Scientist: How does a small protein grip a surface where positive and negative charges lie among exposed aromatic rings? Burying a charge costs it its water, so polar pairing has to be balanced with packing. The target is a bacterial LAGLIDADG homing endonuclease domain-containing protein, and the binder is a 90-residue minibinder with two helices.

Target sequence: MLSNTEAAYLAGIIDGEGTITLTKMHKGEHRRPIISIASTDKDLLFYIQHLVGGYITSKKNYKPSIHKDSFVLTIKNKQDLFNILKEIAPYLIISHKKKRASLILERYNELTPRNGKYTPETQLLKQQFEDEFLSIK

Starting binder: NRFIRRLRRRFDALMARLFSRLSAFRSSVRARRRAFRDAVQALPSLSRRGRRLYYAVESIFSFIEYLIDSIEDYFDYLQERFGRFLLALE

Colleague: Every structure here, and every gain, loss or tie, is computed rather than measured. Each candidate is built on and compared with the best design so far, which we call the reference.

Scientist: Take binder tyrosine 66 to glutamate. The tyrosine rests against target Tyr55 and Lys76. True or false: this candidate is predicted to bind less tightly than the reference.

Colleague: True, far less tightly, and it has no reliable predicted placement. A charged carboxylate is probably a poor substitute for a broad ring against those side chains.

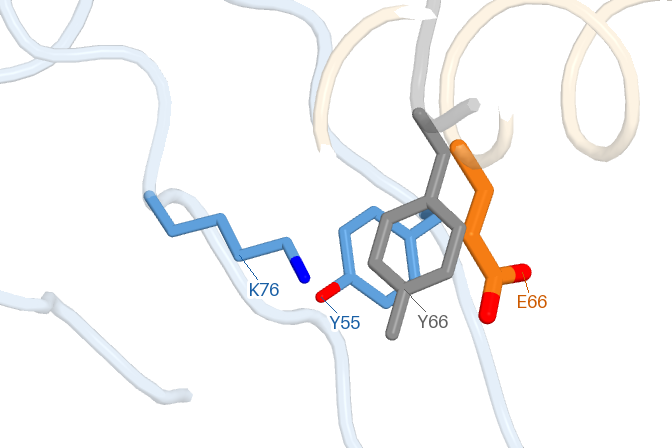
Binder tyrosine 66 to glutamate, with the old side chain gray, the new one orange, and target Tyr55 and Lys76 blue. In every panel, a dashed line is a polar contact in that particular model; the text goes by what most predictions agree on, which may be fewer bonds.

Scientist: Binder Ser62 touches and hydrogen-bonds to target Gln49. Serine 62 to glutamine: keep or toss?

Colleague: Toss; predicted binding worsens sharply. No trustworthy bound arrangement emerges, so I can only infer that the longer side chain crowds a spot that fits serine.

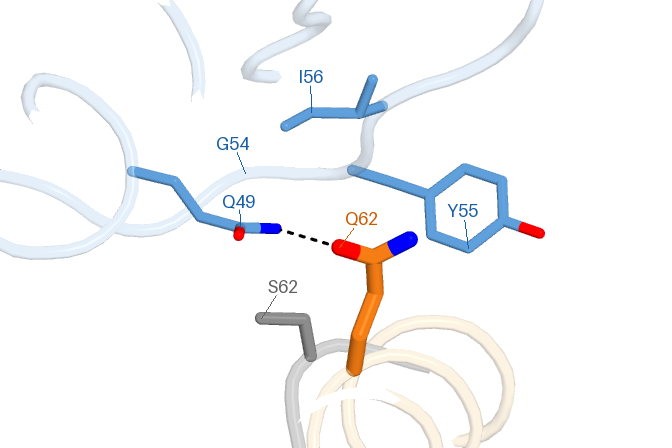
Binder serine 62 to glutamine, beside target Gln49, Gly54, Tyr55 and Ile56.

Scientist: I'm deciding whether to order tyrosine 54 to glutamine with phenylalanine 63 to valine. Binder Tyr54 contacts and hydrogen-bonds to target His50, while Phe63 lies against target Tyr55. Better or worse than the reference?

Colleague: Worse; expected binding drops. Gln54 has no lasting partner, and Val63 only grazes target Tyr55. Lost aromatic packing is a plausible cause, though either mutation could be responsible.

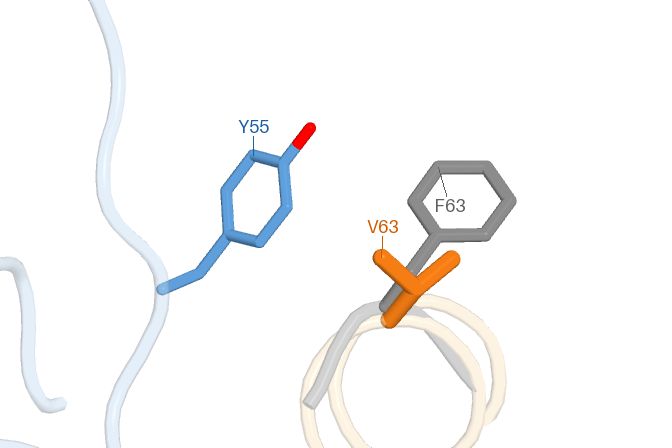
Binder phenylalanine 63 to valine, beside target Tyr55.

Scientist: Binder Glu72 just brushes target Arg32 and Asn77. Is predicted binding worse or better with glutamate 72 to aspartate?

Colleague: Much worse. Asp72 makes no consistent contact, and binder Glu80 loses its hydrogen bond to the backbone of target His30. These small changes don't readily explain so large a drop.

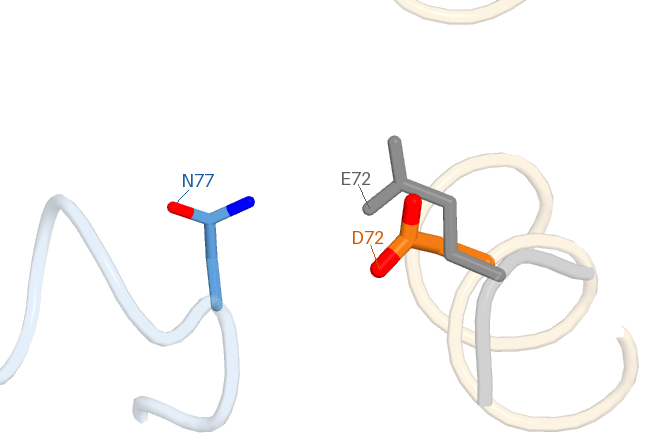
Binder glutamate 72 to aspartate, near target Asn77.

Scientist: Consider arginine 26 to serine with glutamate 72 to tyrosine. Both original residues skim target Asn77, and Glu72 also skims target Arg32. True or false: modelled binding is weaker than the reference's.

Colleague: True, much weaker. The binder can't be placed with confidence, leaving no contacts to explain the loss or separate the mutations.

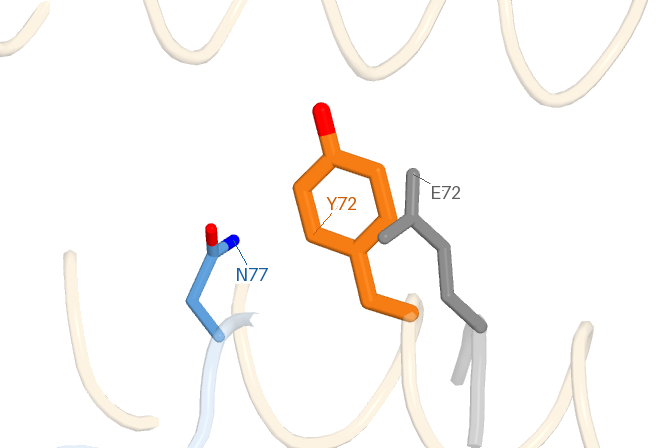
Binder glutamate 72 to tyrosine, near target Asn77.

Scientist: Binder Asp12 forms a salt bridge with target Lys117. Aspartate 12 to glutamate: keep or toss?

Colleague: Either; predicted binding is essentially unaffected, so the reference stays. Glu12 retains the bridge and adds packing against target Asn115. Both acids apparently reach the lysine adequately.

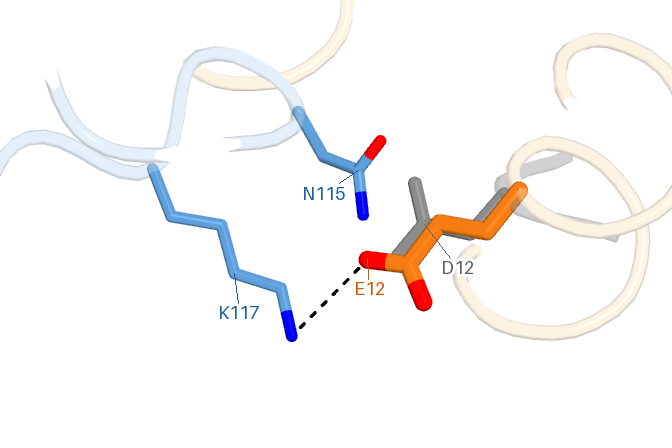
Binder aspartate 12 to glutamate, with target Asn115 and Lys117.

Scientist: I'm weighing an order for aspartate 76 to tyrosine. Binder Asp76 has a salt bridge to target Arg32. Does the candidate do better or worse?

Colleague: Better; computed binding improves, and this becomes the reference. Tyr76 gives up the bridge and only lightly touches target Arg32 and Arg114, so the contacts don't explain the gain. Perhaps the bridge doesn't repay the cost of stripping water from aspartate.

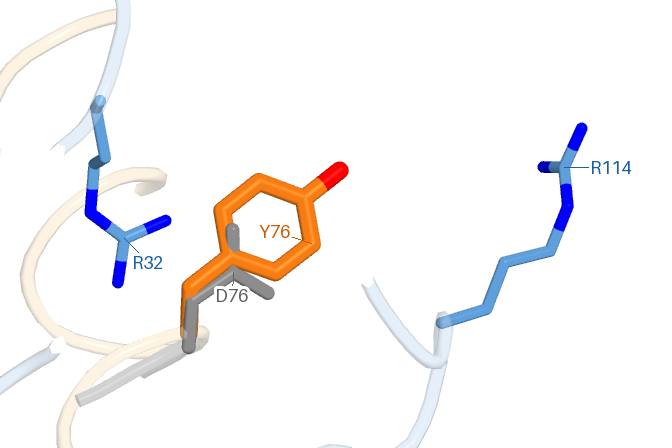
Binder aspartate 76 to tyrosine, with target Arg32 and Arg114.

Scientist: Binder Ser59 grazes target Phe46, and Glu72 grazes target Asn77. Is predicted binding worse or better with serine 59 to arginine plus glutamate 72 to phenylalanine?

Colleague: Far worse. Arg59 sits near target Lys42, while Phe72 hardly engages target Asn77. Despite new contacts along the first helix, binder Phe63 and Tyr66 lose their packing against target Tyr55 and Lys76, respectively. Repulsion between the positive charges may contribute, but neither mutation is isolated.

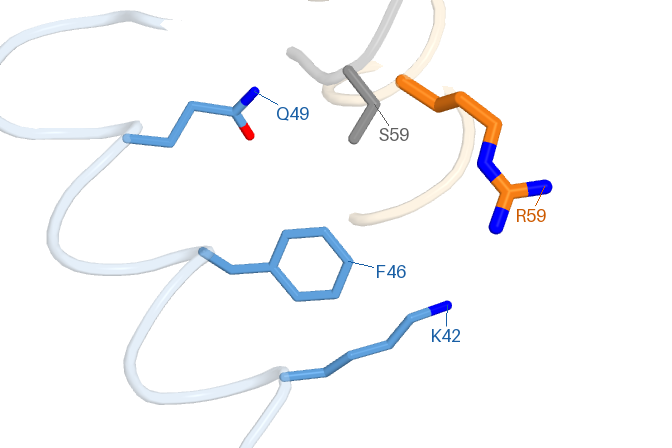
Binder serine 59 to arginine, with target Lys42, Phe46 and Gln49.

Scientist: Binder Asp69 lies against target Lys76 and Asn77, hydrogen-bonding to the latter. True or false: aspartate 69 to lysine is expected to bind less tightly than the reference.

Colleague: True, by a wide margin, and the predicted placement is unreliable. Lysine probably brings an unwelcome positive charge beside target Lys76, and its charged amine can't accept a hydrogen bond.

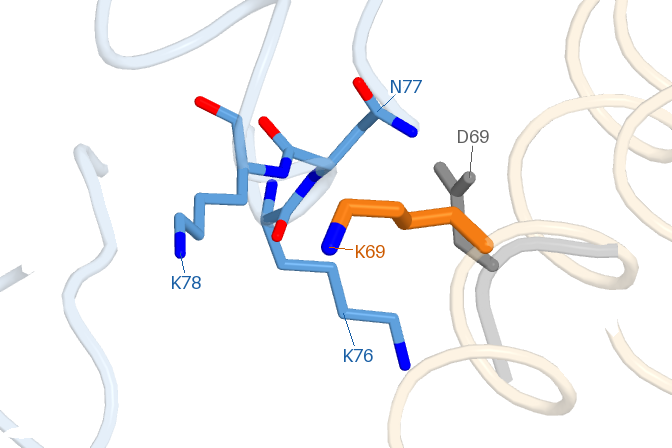
Binder aspartate 69 to lysine, laid onto the earlier design's pose beside target Lys76, Asn77 and Lys78.

Scientist: Binder Gln79 rests on target Asn115. Glutamine 79 to glutamate: keep or toss?

Colleague: Either; modelled binding is about equal, and the reference keeps glutamine. Glu79 still meets target Asn115, as binder Asp12 now does. The similar shape seems sufficient, charged or not.

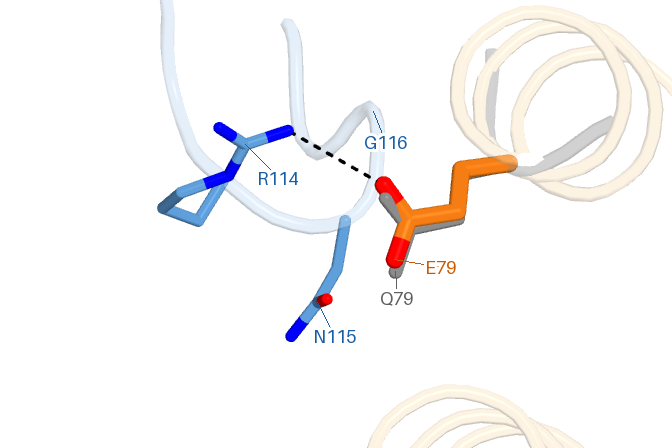
Binder glutamine 79 to glutamate, with target Arg114, Asn115 and Gly116.

Scientist: Suppose I order phenylalanine 63 to tyrosine, changing a binder ring that leans on target Tyr55. Better or worse than the reference?

Colleague: Neither; predicted binding is about the same, so phenylalanine stays. Tyr63 makes the same contact, suggesting that the hydroxyl adds little.

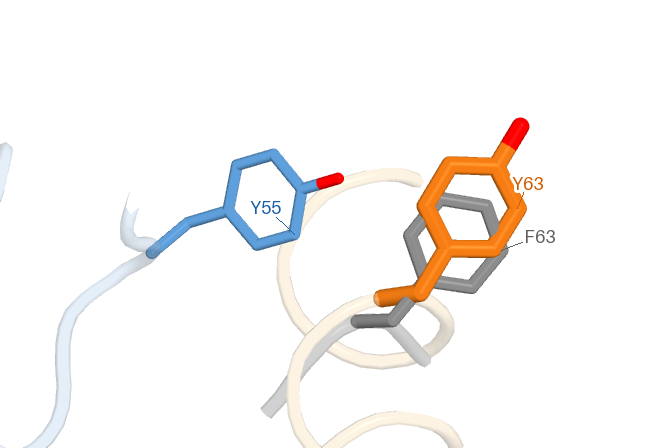
Binder phenylalanine 63 to tyrosine, beside target Tyr55.

Scientist: Binder Gln79 contacts target Asn115, and Arg84 just reaches target Gln123. Is computed binding worse or better with glutamine 79 to asparagine plus arginine 84 to leucine?

Colleague: Worse. Asn79 keeps that packing and adds a hydrogen bond from its backbone to target Lys117, while Leu84 still brushes target Gln123. The contacts don't account for the decline or single out either mutation.

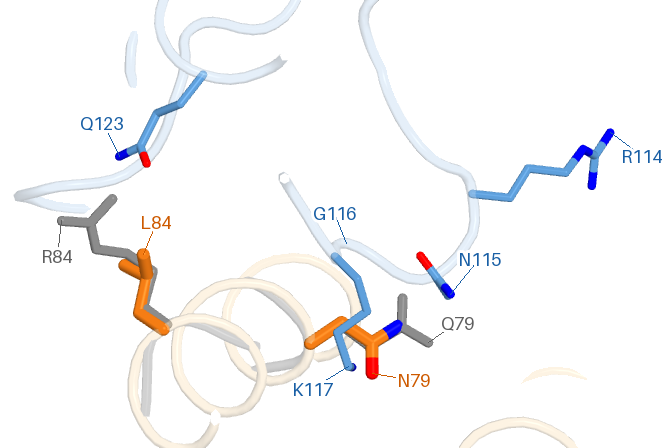
Binder glutamine 79 to asparagine and arginine 84 to leucine, with target Arg114, Asn115, Gly116, Lys117 and Gln123.

Scientist: Now glutamate 72 to serine, where the glutamate makes glancing contact with target Asn77. True or false: the predicted grip is weaker than the reference's.

Colleague: False; it's roughly equal, and the reference stands. Ser72 has no steady partner, but binder Arg26 gains a salt bridge to target Asp80. Binder Glu80 loses the same hydrogen bond as in the Asp72 candidate, so neither that loss nor a shorter side chain alone explains aspartate's result, although the references differ.

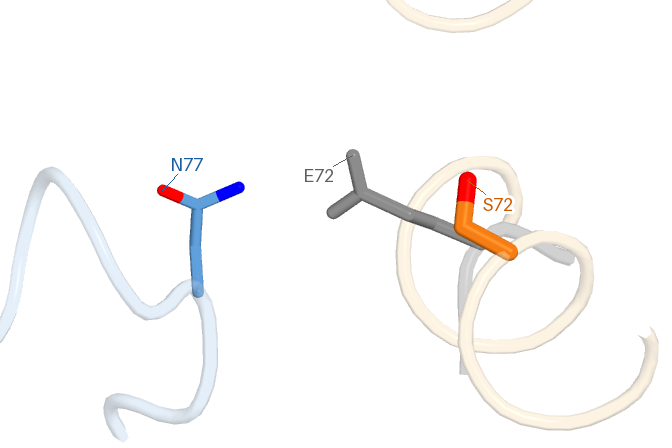
Binder glutamate 72 to serine, near target Asn77.

Scientist: Binder Asp73 pairs its charge with target Lys76. Aspartate 73 to phenylalanine: keep or toss?

Colleague: Toss; expected binding falls steeply. The ring packs against target Met25, Arg32 and Lys76, but the salt bridge disappears, along with hydrogen bonds from binder Asp69 and Ser70 to target Asn77 and Lys76. Added packing apparently can't replace that polar network.

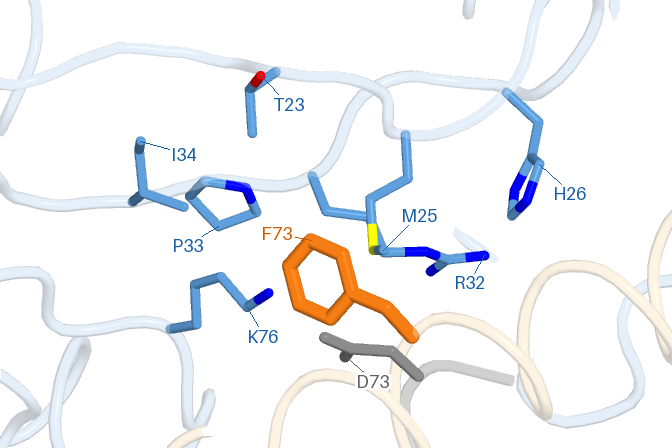
Binder aspartate 73 to phenylalanine, among target residues including Met25, His26, Arg32 and Lys76.

Scientist: I might order tyrosine 76 to asparagine with tyrosine 77 to glutamate. Binder Tyr76 skims target Arg32 and Arg114, and Tyr77 lies against target His26 and Glu29. Better or worse?

Colleague: Much worse; predicted binding drops, with no dependable bound structure. Removing both rings may cost packing, and Glu77 could repel target Glu29, but their shares are unknown.

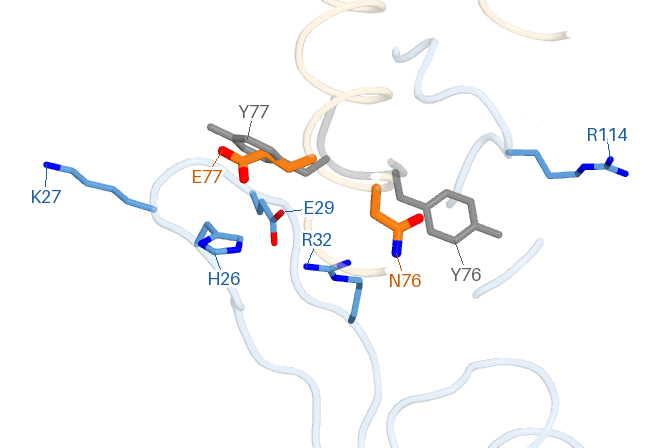
Binder tyrosine 76 to asparagine and tyrosine 77 to glutamate, with target His26, Lys27, Glu29, Arg32 and Arg114.

Scientist: Binder Arg37 touches target His50 and hydrogen-bonds to its backbone. Is modelled binding worse or better with arginine 37 to tyrosine?

Colleague: Better, so Tyr37 joins Tyr76 in the reference. It nestles against target Phe46, Tyr47 and His50, an aromatic patch that plausibly suits another ring. The binder also shifts: its Arg26, Arg33 and Arg34 gain packing, while its Arg8, Phe63 and Tyr66 lose some. The benefit may therefore extend beyond the ring itself.

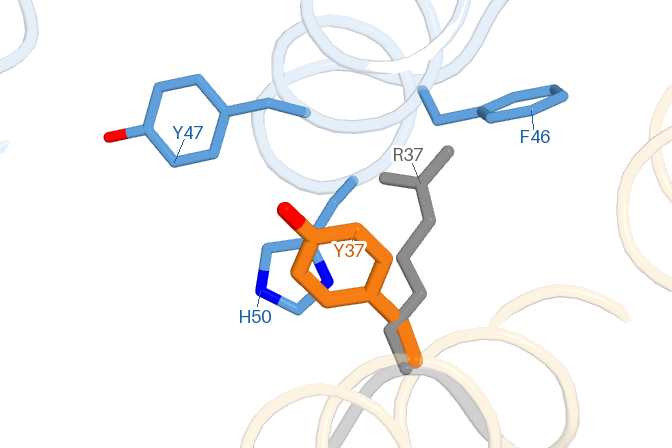
Binder arginine 37 to tyrosine, with the old binder laid onto the new pose beside target Phe46, Tyr47 and His50.

Scientist: Binder Arg26 now rests against target Asn77, and Glu90 forms a salt bridge with target Lys117. True or false: arginine 26 to alanine with glutamate 90 to glutamine is predicted to bind less tightly.

Colleague: True, predicted binding weakens. Ala26 loses steady contact, and neutral Gln90 only brushes target Lys117. The missing packing, the missing bridge or both could be responsible.

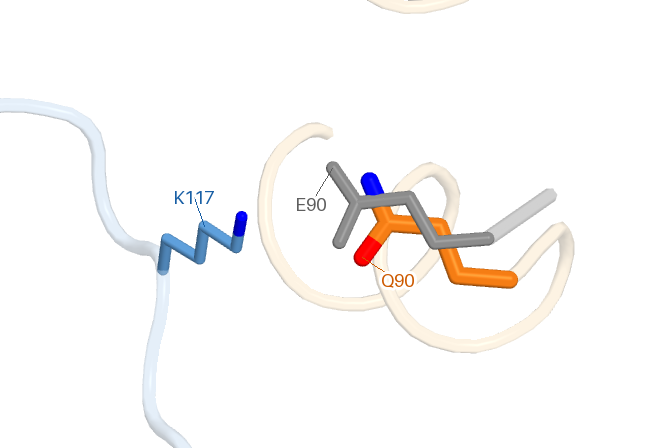
Binder glutamate 90 to glutamine, near target Lys117.

Scientist: Binder Arg8 scarcely reaches target Asn115, and Glu58 lies against target Phe46. Arginine 8 to glutamate with glutamate 58 to methionine: keep or toss?

Colleague: Keep; computed binding improves, and both enter the reference. Glu8 hydrogen-bonds to target Asn115 and forms a salt bridge with target Lys117, while Met58 maintains the contact with target Phe46. An acid near lysine and a nonpolar chain against a ring both make chemical sense, but neither can take sole credit.

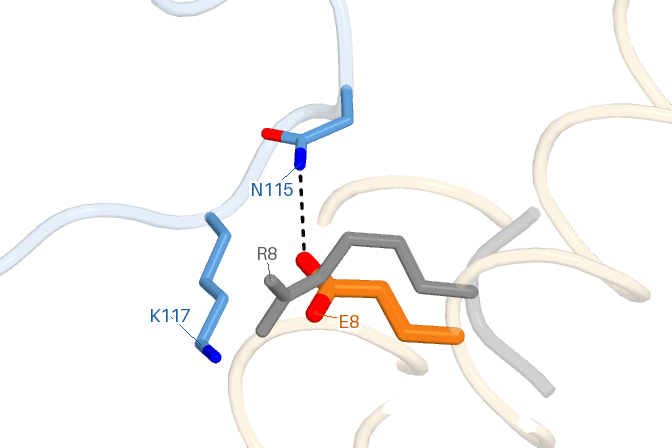
Binder arginine 8 to glutamate, with target Asn115 and Lys117.

Scientist: I'm deciding whether to order arginine 33 to serine. Binder Arg33 contacts target Gln49 and hydrogen-bonds to its backbone. Better or worse than the reference?

Colleague: Neither; predicted binding is about the same, so arginine stays. Ser33 has no lasting contact, but binder Arg34 gains a hydrogen bond to the backbone of target Leu51, which may compensate.

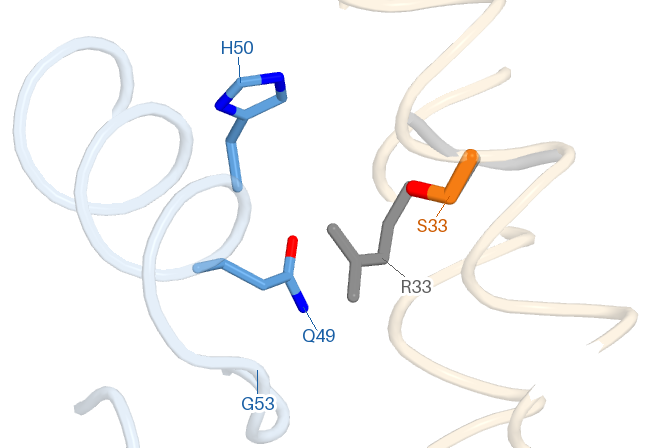
Binder arginine 33 to serine, with target Gln49, His50 and Gly53.

Scientist: Which design comes out best overall?

Colleague: The one combining aspartate 76 to tyrosine, arginine 37 to tyrosine, arginine 8 to glutamate and glutamate 58 to methionine. It is predicted to bind far better than the start, with a confidently modelled interface.

Its sequence: NRFIRRLERRFDALMARLFSRLSAFRSSVRARRRAFYDAVQALPSLSRRGRRLYYAVMSIFSFIEYLIDSIEDYFYYLQERFGRFLLALE

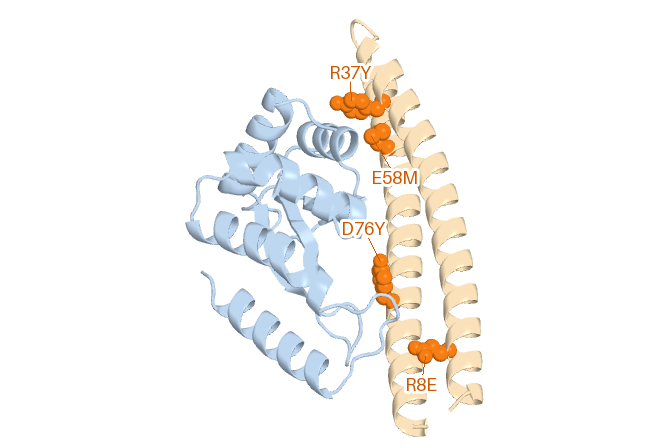
The whole final complex, with the target pale blue, the binder pale orange and side chains that differ from the start as orange spheres.

Scientist: So what does this target want from a binder?

Colleague: The predictions favor matching each patch separately. Around target Phe46, Tyr47 and His50, they favor a ring at binder position 37, with Tyr54 and Met58 packing nearby. Near target Lys117 they favor acids, binder Glu8 and Glu90, though the evidence for positions 8, 54, 58 and 90 comes from paired mutations.

Around target Lys76 and Arg32, they favor keeping binder Asp69 and Asp73, flanked by rings: Tyr66 against target Tyr55, Tyr76 against target Arg32, and probably Tyr77 against target His26. Binder position 62 seems to suit a small polar side chain, with serine hydrogen-bonding to the backbone of target Ile56 in the final model.

On the binder, they disfavor glutamine at 62, glutamate at 66, lysine at 69, phenylalanine at 73 and, for unclear reasons, aspartate at 72. A positive charge near target Lys42 is also suspect. Judge each salt bridge in its surroundings, since trading an aspartate for a ring improves predicted binding at binder position 76 and greatly weakens it at 73.